How can an antibody grip a small, largely helical surface where charged side chains sit beside exposed aromatic rings? It has to cover the nonpolar parts while finding partners for the polar groups it shuts off from water. That is the problem posed by our target, the HP domain of human villin-like protein.

Target sequence: ATINGGLRREQLMHQAVEDLPEGVDPARREFYLSDSDFQDIFGKSKEEFYSMATWRQRQEKKQLGFF

Starting antibody Fv: VH: EVQLVESGGGLVQPGGSLRLSCAASGFTFSNAAMNWVRQAPGKGLEWVGEIESYKGEDTTHYAESVKGRFTISRDDSKNSLYLQMNSLKTEDTAVYYCARDGSNNPGLSDTESGLGPWGQGTTVTVSS VL: DIVMTQTPLSLSVTPGQPASISCKSSQSLLDDNGLNYLNWVLQKPGQSPQRLIYEASNRDSGVPDRFSGSGSGTDFTLKISRVEAEDVGVYYCMQDWHYPTFGQGTKLEIK

Co-folded model of the target and the binder:
Amino acid sequence: ATINGGLRREQLMHQAVEDLPEGVDPARREFYLSDSDFQDIFGKSKEEFYSMATWRQRQEKKQLGFF
Amino acid sequence: EVQLVESGGGLVQPGGSLRLSCAASGFTFSNAAMNWVRQAPGKGLEWVGEIESYKGEDTTHYAESVKGRFTISRDDSKNSLYLQMNSLKTEDTAVYYCARDGSNNPGLSDTESGLGPWGQGTTVTVSS
Amino acid sequence: DIVMTQTPLSLSVTPGQPASISCKSSQSLLDDNGLNYLNWVLQKPGQSPQRLIYEASNRDSGVPDRFSGSGSGTDFTLKISRVEAEDVGVYYCMQDWHYPTFGQGTKLEIK
Repeated sequence: ATINGGLRREQLMHQAVEDLPEGVDPARREFYLSDSDFQDIFGKSKEEFYSMATWRQRQEKKQLGFF
Repeated sequence: EVQLVESGGGLVQPGGSLRLSCAASGFTFSNAAMNWVRQAPGKGLEWVGEIESYKGEDTTHYAESVKGRFTISRDDSKNSLYLQMNSLKTEDTAVYYCARDGSNNPGLSDTESGLGPWGQGTTVTVSS
Repeated sequence: DIVMTQTPLSLSVTPGQPASISCKSSQSLLDDNGLNYLNWVLQKPGQSPQRLIYEASNRDSGVPDRFSGSGSGTDFTLKISRVEAEDVGVYYCMQDWHYPTFGQGTKLEIK
């Protein structure tokens, strides 16, 4: 499920934690992307990504610059 | 209540094979990545490997110490996880636990971070 | 592999006294959001492992507040403010920044 149809990547990426929109969990910034932005950035759907082991999720986020 | 129950342990000679099973209940097994972790007698915990499933496609990863000898599989229709162990060595002697990955999916209720819960373990002894 | 090193490996504590366990990782476990992917796990005698602390400092559900985790980067500490008889067992640190690896364990006993 998404919150309000997703936030723009500019609101989430390259932002200090204190500058993130209210209610965003910093450990899971990618969750708040729209489904189309998520697919563009990660090359897979949210459903597929979150079916992965958490250590794998973290390695992909590291490679993509989400931390 | 989440429950994981391992079975299939026993005594086997070096070079032999053994298949372990883990029966799962109390959660949606098909949504969860699953792990095997082992504990040699008097020693600490060692991750063995994990298996993920998405739309019928399984993905596995293994610790270097078991790669090529162990195979993790699952049958989501039976809520079951398996560990096929081939070419067993004495250093594979351990209690083997299955454990659920604490999937970081915000859309799922009761998702927990890290490994757990764990089963009660099944003992494998590799000895001549 | 990320190597996890615990000290001490054994600890004997009088009931009611504090205990402290150190865990060092061979690589930083800190992400750009300021989170540390370090967990503490307890294995009580005759039982399977159970989670205590995740993300270095967050207590798992049902864990008493006498348990606290701290640290960042490569150096982490688990503290028990007042040890009770039920706290006996082996404590492991575990990282899940990459595939899981565990410390050697610290055996906590009551003297």

Every structure and outcome here comes from computation, with no experiment behind it. HC and LC mark the binder's heavy and light chains, each numbered sequentially; residues without a chain label belong to the target. The parent is the best design so far.

## Step 1: Both CDR3 loops

Problem: HC Asp101 rests against Ala53 and hydrogen-bonds to Thr54. LC His98 touches Trp55 and Gln59, and LC Tyr99 touches Trp55. Would HC Asp101→Gln, LC His98→Asp and LC Tyr99→Leu be expected to raise or lower binding?

Solution: Raise it, most likely, and this becomes the parent. HC Gln101 keeps Ala53 and a bond to Thr54, LC Leu99 stays on Trp55, and LC Asp98 nearly lets go. The binder shifts, bonding HC Glu50 to Trp55 and the HC Asn104 backbone to Arg28. These bonds may explain the gain, but no single replacement can claim it.

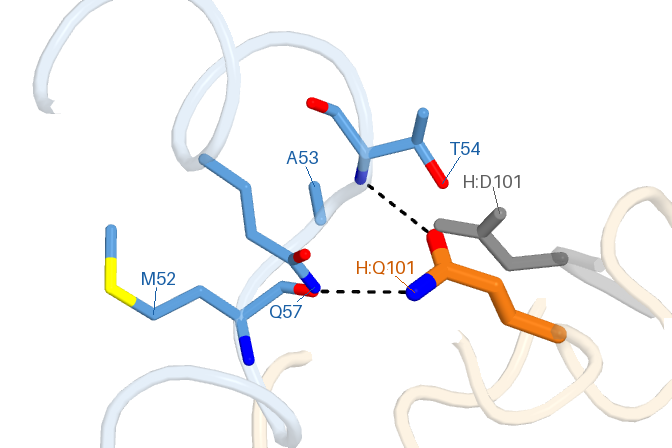
HC Asp101→Gln beside target Ala53 and Thr54, with the old side chain gray, the new one orange and target residues blue. The close-ups each come from a single predicted structure, whose polar contacts are dashed; the description keeps to bonds found in a majority of the models.

## Step 2: A glycine in CDR-H3

Problem: HC Gly107 only grazes Phe31. If the binder carried HC Gly107→Met, would binding get stronger?

Solution: No, it is predicted to weaken greatly. Methionine reaches Lys46 and Glu47, but the bonds from HC Gln101 to Thr54 and HC Asn104 to Arg28 disappear. Making room for a side chain probably disturbs the loop.

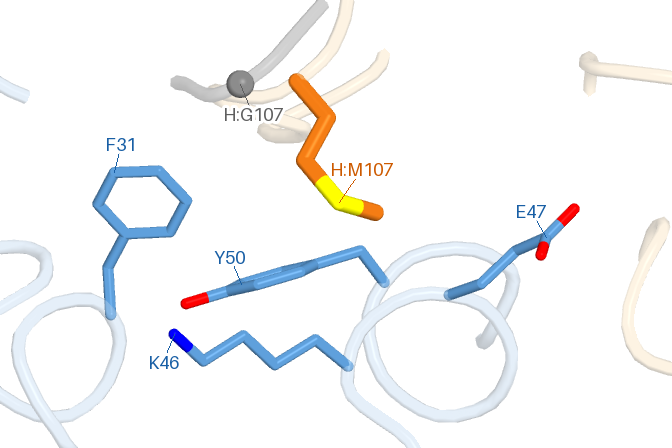
HC Gly107→Met with target Phe31, Lys46 and Glu47.

## Step 3: Larger nonpolar side chains

Problem: HC Asn105 lies against Tyr50, and HC Gly107 near Phe31. LC Asn33 touches Pro26 and hydrogen-bonds to Arg29 and the backbone of Phe66 and Phe67. Would HC Asn105→Met, HC Gly107→Leu and LC Asn33→Trp be a step backward?

Solution: Yes, modelled binding worsens. Methionine adds contact with Phe31, leucine hardly engages, and tryptophan spreads over the asparagine's former partners without its hydrogen bonds. Extra packing may not repay the lost polar contacts, though the three effects cannot be separated.

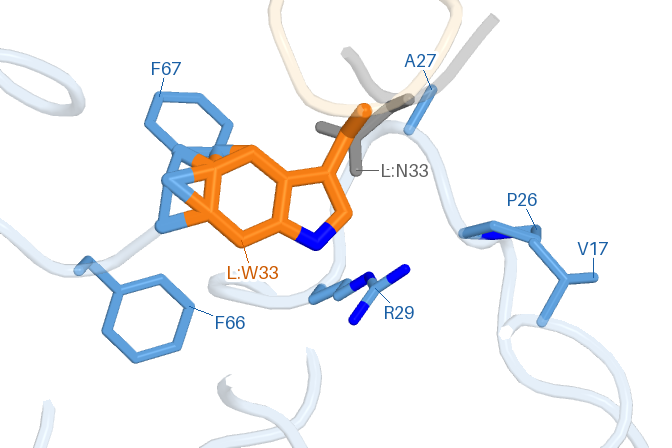
LC Asn33→Trp among target Pro26, Arg29, Phe66 and Phe67.

## Step 4: Histidine and two aspartates

Problem: HC Gln101 bonds to Thr54 and LC Asn33 to Arg29, while LC Trp97 holds Arg58 through packing and a backbone bond. Is the variant with HC Gln101→His, LC Asn33→Asp and LC Trp97→Asp better, worse or the same as the parent?

Solution: Far worse, by prediction. LC Asp97 forms a salt bridge with Arg58, but HC His101 and LC Asp33 lack their predecessors' hydrogen bonds, and the binder moves. The new charge pair apparently cannot compensate.

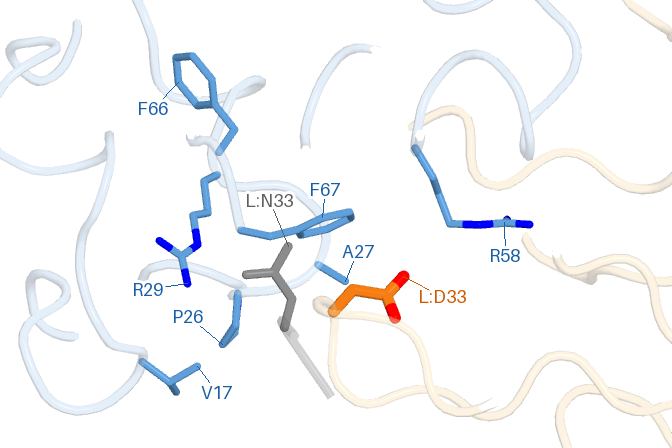
LC Asn33→Asp with target Ala27, Arg29 and Phe67.

## Step 5: Tryptophan for proline

Problem: HC Pro106, in CDR-H3, nestles against Arg28, Phe31 and Tyr50. If you tried HC Pro106→Trp, what would you anticipate?

Solution: A steep predicted decline. The complex cannot be modelled reliably, so there are no new contacts to interpret. The large indole may simply not fit.

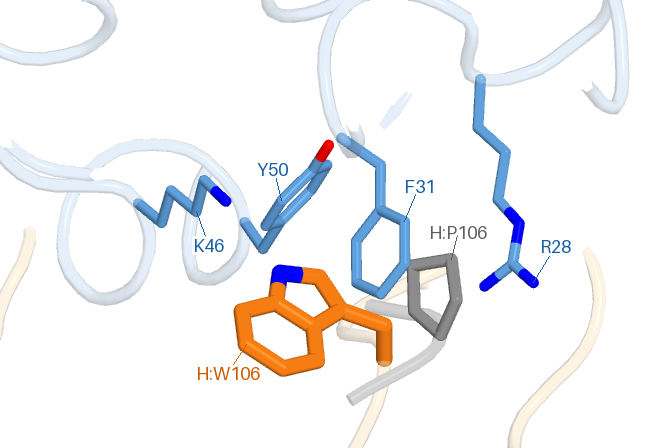
HC Pro106→Trp with target Arg28, Phe31 and Tyr50.

## Step 6: Leucine for proline

Problem: Consider a side chain smaller than tryptophan at that same patch. Should HC Pro106→Leu raise or lower binding relative to the parent?

Solution: Lower it sharply, the prediction says. Leucine engages Arg28 but loses Phe31 and Tyr50, and the repositioned binder gives up the bond from HC Glu50 to Trp55. Both replacements here suggest that proline's compact ring and constrained backbone matter.

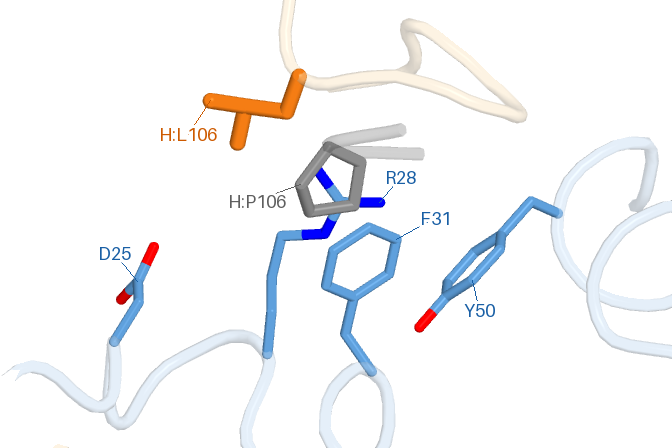
HC Pro106→Leu near target Arg28, Phe31 and Tyr50.

## Step 7: Heavy-chain charges and a glycine

Problem: HC Gln101 contacts Ala53 and Thr54, whereas HC Ser53 and HC Leu115 have no lasting target partner. Would HC Ser53→Arg, HC Gln101→Asp and HC Leu115→Gly strengthen binding?

Solution: No, computed binding weakens instead. Aspartate still bonds to Thr54 but leaves Ala53, arginine merely brushes Ser51 and Met52, and glycine stays out of contact. Lost packing or a looser CDR-H3 could be responsible.

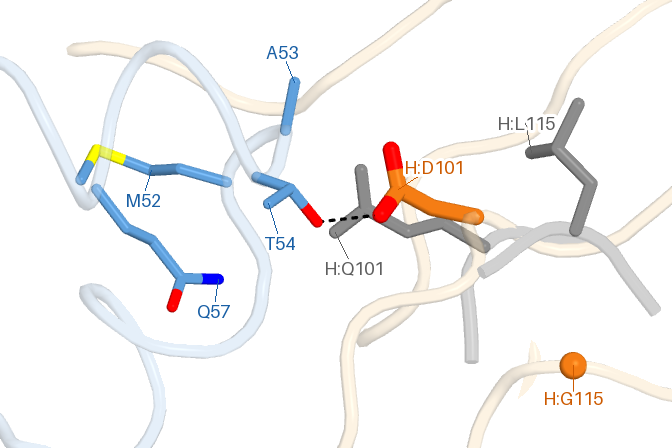
HC Gln101→Asp and HC Leu115→Gly, with target Ala53 and Thr54.

## Step 8: Two aromatic positions

Problem: HC Tyr54, in CDR-H2, leans on Lys44, and LC Trp97 on Arg58. Would HC Tyr54→Phe with LC Trp97→Gln set the binder back?

Solution: Yes, predicted binding worsens greatly. Phenylalanine keeps Lys44 and adds Glu48; glutamine retains the backbone bond to Arg58 but loses the packing. Aromatic rings pair well with arginine, so that loss is a plausible cause, although the missing tyrosine hydroxyl may also count.

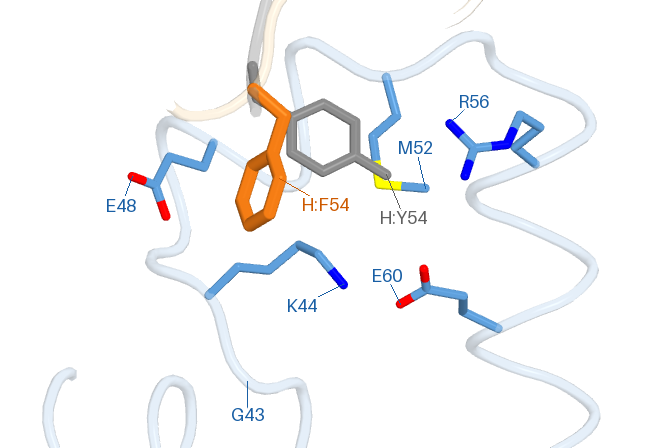
HC Tyr54→Phe beside target Lys44 and Glu48.

## Step 9: Two acids and a leucine

Problem: HC Tyr54 meets Lys44, HC Gly107 skims Phe31, and LC Glu55 in CDR-L2 forms a salt bridge with Arg28. Do HC Tyr54→Glu, HC Gly107→Leu and LC Glu55→Asp leave binding better, worse or the same?

Solution: Much worse in the model, which gives no dependable placement of the binder. Contacts therefore cannot explain it, though crowding at HC position 107 and aspartate's shorter reach are candidates.

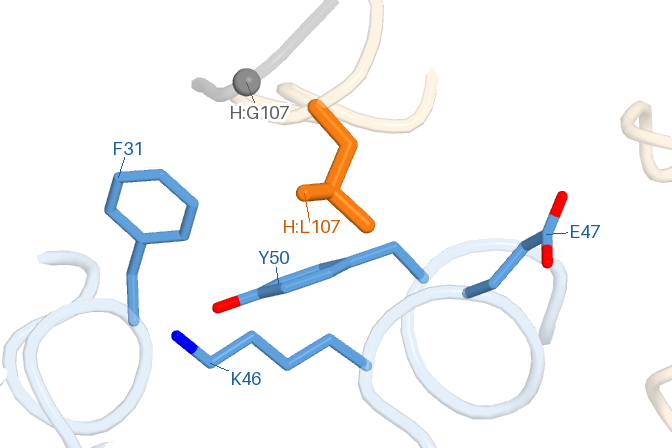
HC Gly107→Leu with target Phe31, Lys46 and Tyr50.

## Step 10: Neighbours in CDR-H1

Problem: HC Asn31 hydrogen-bonds to Glu47, and HC Ala32 scarcely reaches Ser51. What would you expect from HC Asn31→Ile with HC Ala32→Phe?

Solution: A predicted improvement, making this the new parent. The hydrogen bond goes, but isoleucine covers Glu47 and Ser51 while phenylalanine settles on Ser51. Together they probably fit this helical surface more closely.

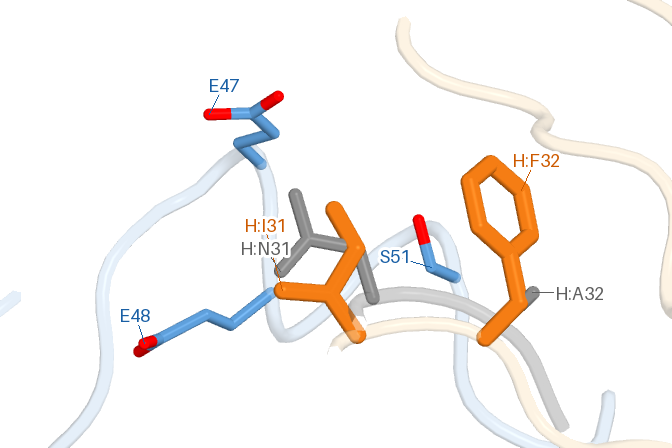
HC Asn31→Ile and HC Ala32→Phe by target Glu47 and Ser51, with the old binder overlaid on the new pose.

## Step 11: Branched side chains

Problem: HC Ala33 sits against Met52 and Ala53 and bonds to Ser51, backbone to backbone. HC Gly107 lies near Phe31. Are HC Ala33→Ile and HC Gly107→Thr likely to raise or lower binding?

Solution: Lower it, by a wide predicted margin. Threonine reaches Thr2 and Phe31. Isoleucine still packs but loses the backbone bond, and HC Ile31 and HC Phe32 come off Ser51. Bulk at either position may pry CDR-H1 away.

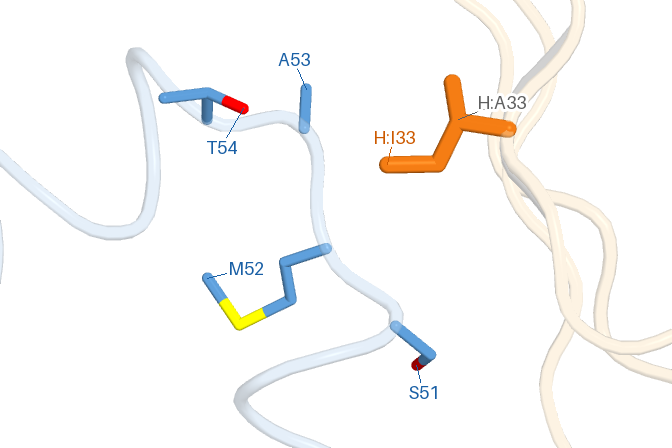
HC Ala33→Ile by target Ser51, Met52 and Ala53, with the old binder overlaid on the new pose.

## Step 12: A lysine in CDR-H2

Problem: HC Lys55 makes only glancing contact with Gly43. With HC Lys55→Asn, would binding get stronger?

Solution: No, it is expected to stay about the same, so the parent is kept. Asparagine meets Lys44, and gains and losses elsewhere seem to cancel.

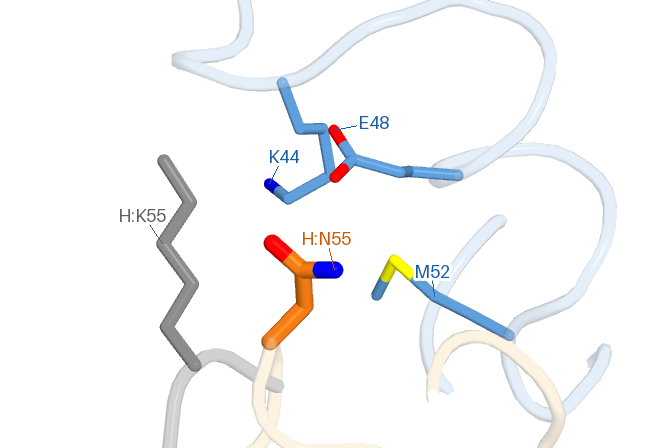
HC Lys55→Asn near target Lys44 and Glu48, with the old binder overlaid on the new pose.

## Step 13: Three separate loops

Problem: HC Ile31 covers Glu47 and Ser51, HC Asn104 bonds to Arg28, Tyr50 and Gln57, and LC Leu35 touches Ala27. Would HC Ile31→His, HC Asn104→Gly and LC Leu35→Ala be a step backward?

Solution: Yes, a large one in predicted binding. The binder shifts, histidine only brushes Tyr50, glycine keeps just the Arg28 bond, and alanine falls short of the target. The losses probably add up.

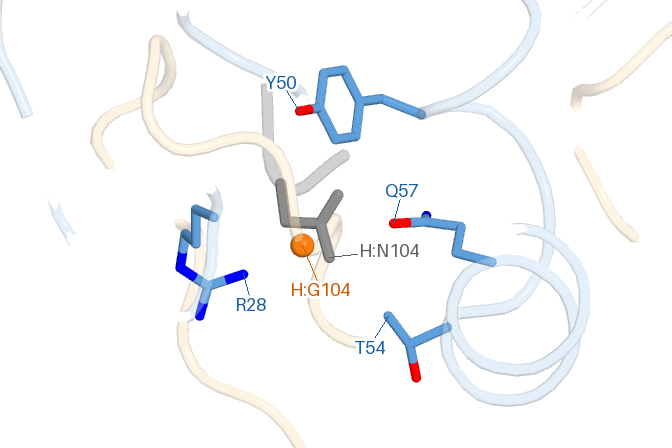
HC Asn104→Gly with target Arg28, Tyr50 and Gln57.

## Step 14: An aspartate in CDR-L2

Problem: LC Asp60 makes no persistent contact with the target. Is LC Asp60→Ala better, worse or the same as the parent?

Solution: Slightly better, as computed, and it is carried forward. Alanine also stays clear of the target, so contacts do not explain this small gain.

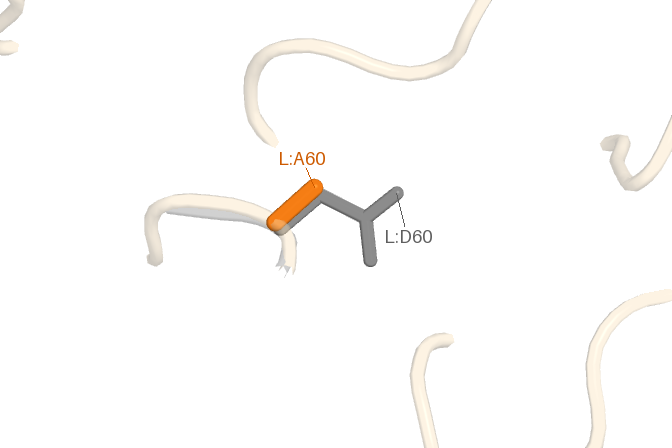
LC Asp60→Ala, with no target residue near enough to draw.

## What the target wants

The best design overall combines steps 1, 10 and 14 and is predicted to bind far better than the start.

Its sequence: VH: EVQLVESGGGLVQPGGSLRLSCAASGFTFSIFAMNWVRQAPGKGLEWVGEIESYKGEDTTHYAESVKGRFTISRDDSKNSLYLQMNSLKTEDTAVYYCARQGSNNPGLSDTESGLGPWGQGTTVTVSS VL: DIVMTQTPLSLSVTPGQPASISCKSSQSLLDDNGLNYLNWVLQKPGQSPQRLIYEASNRASGVPDRFSGSGSGTDFTLKISRVEAEDVGVYYCMQDWDLPTFGQGTKLEIK

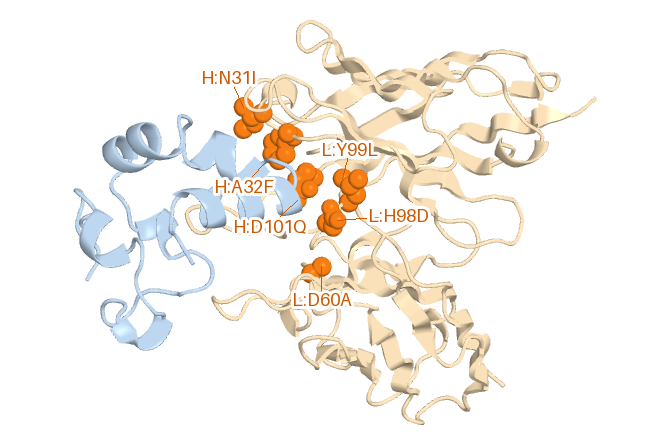
The whole final complex, with the target pale blue, the binder pale orange and side chains that differ from the start as orange spheres.

The predictions favor a CDR-H3 with compact HC Pro106 against Arg28, Phe31 and Tyr50, glycine at HC position 107, and the amides of HC Gln101 and HC Asn104 bonding to Thr54 and Gln57. In CDR-H1 they favor the nonpolar pair HC Ile31 and HC Phe32 over Ser51, beside small HC Ala33.

The preferred light chain offers polar LC Asn33 to Arg29, acidic LC Glu55 to Arg28, aromatic LC Trp97 to Arg58 and nonpolar LC Leu99 to Trp55. Apart from HC positions 106 and 107, these preferences rest on grouped replacements and are less certain. The models argue against enlarging those two residues, and against added bulk or charge that displaces the hydrogen bonds made by CDR-H3 and CDR-L1.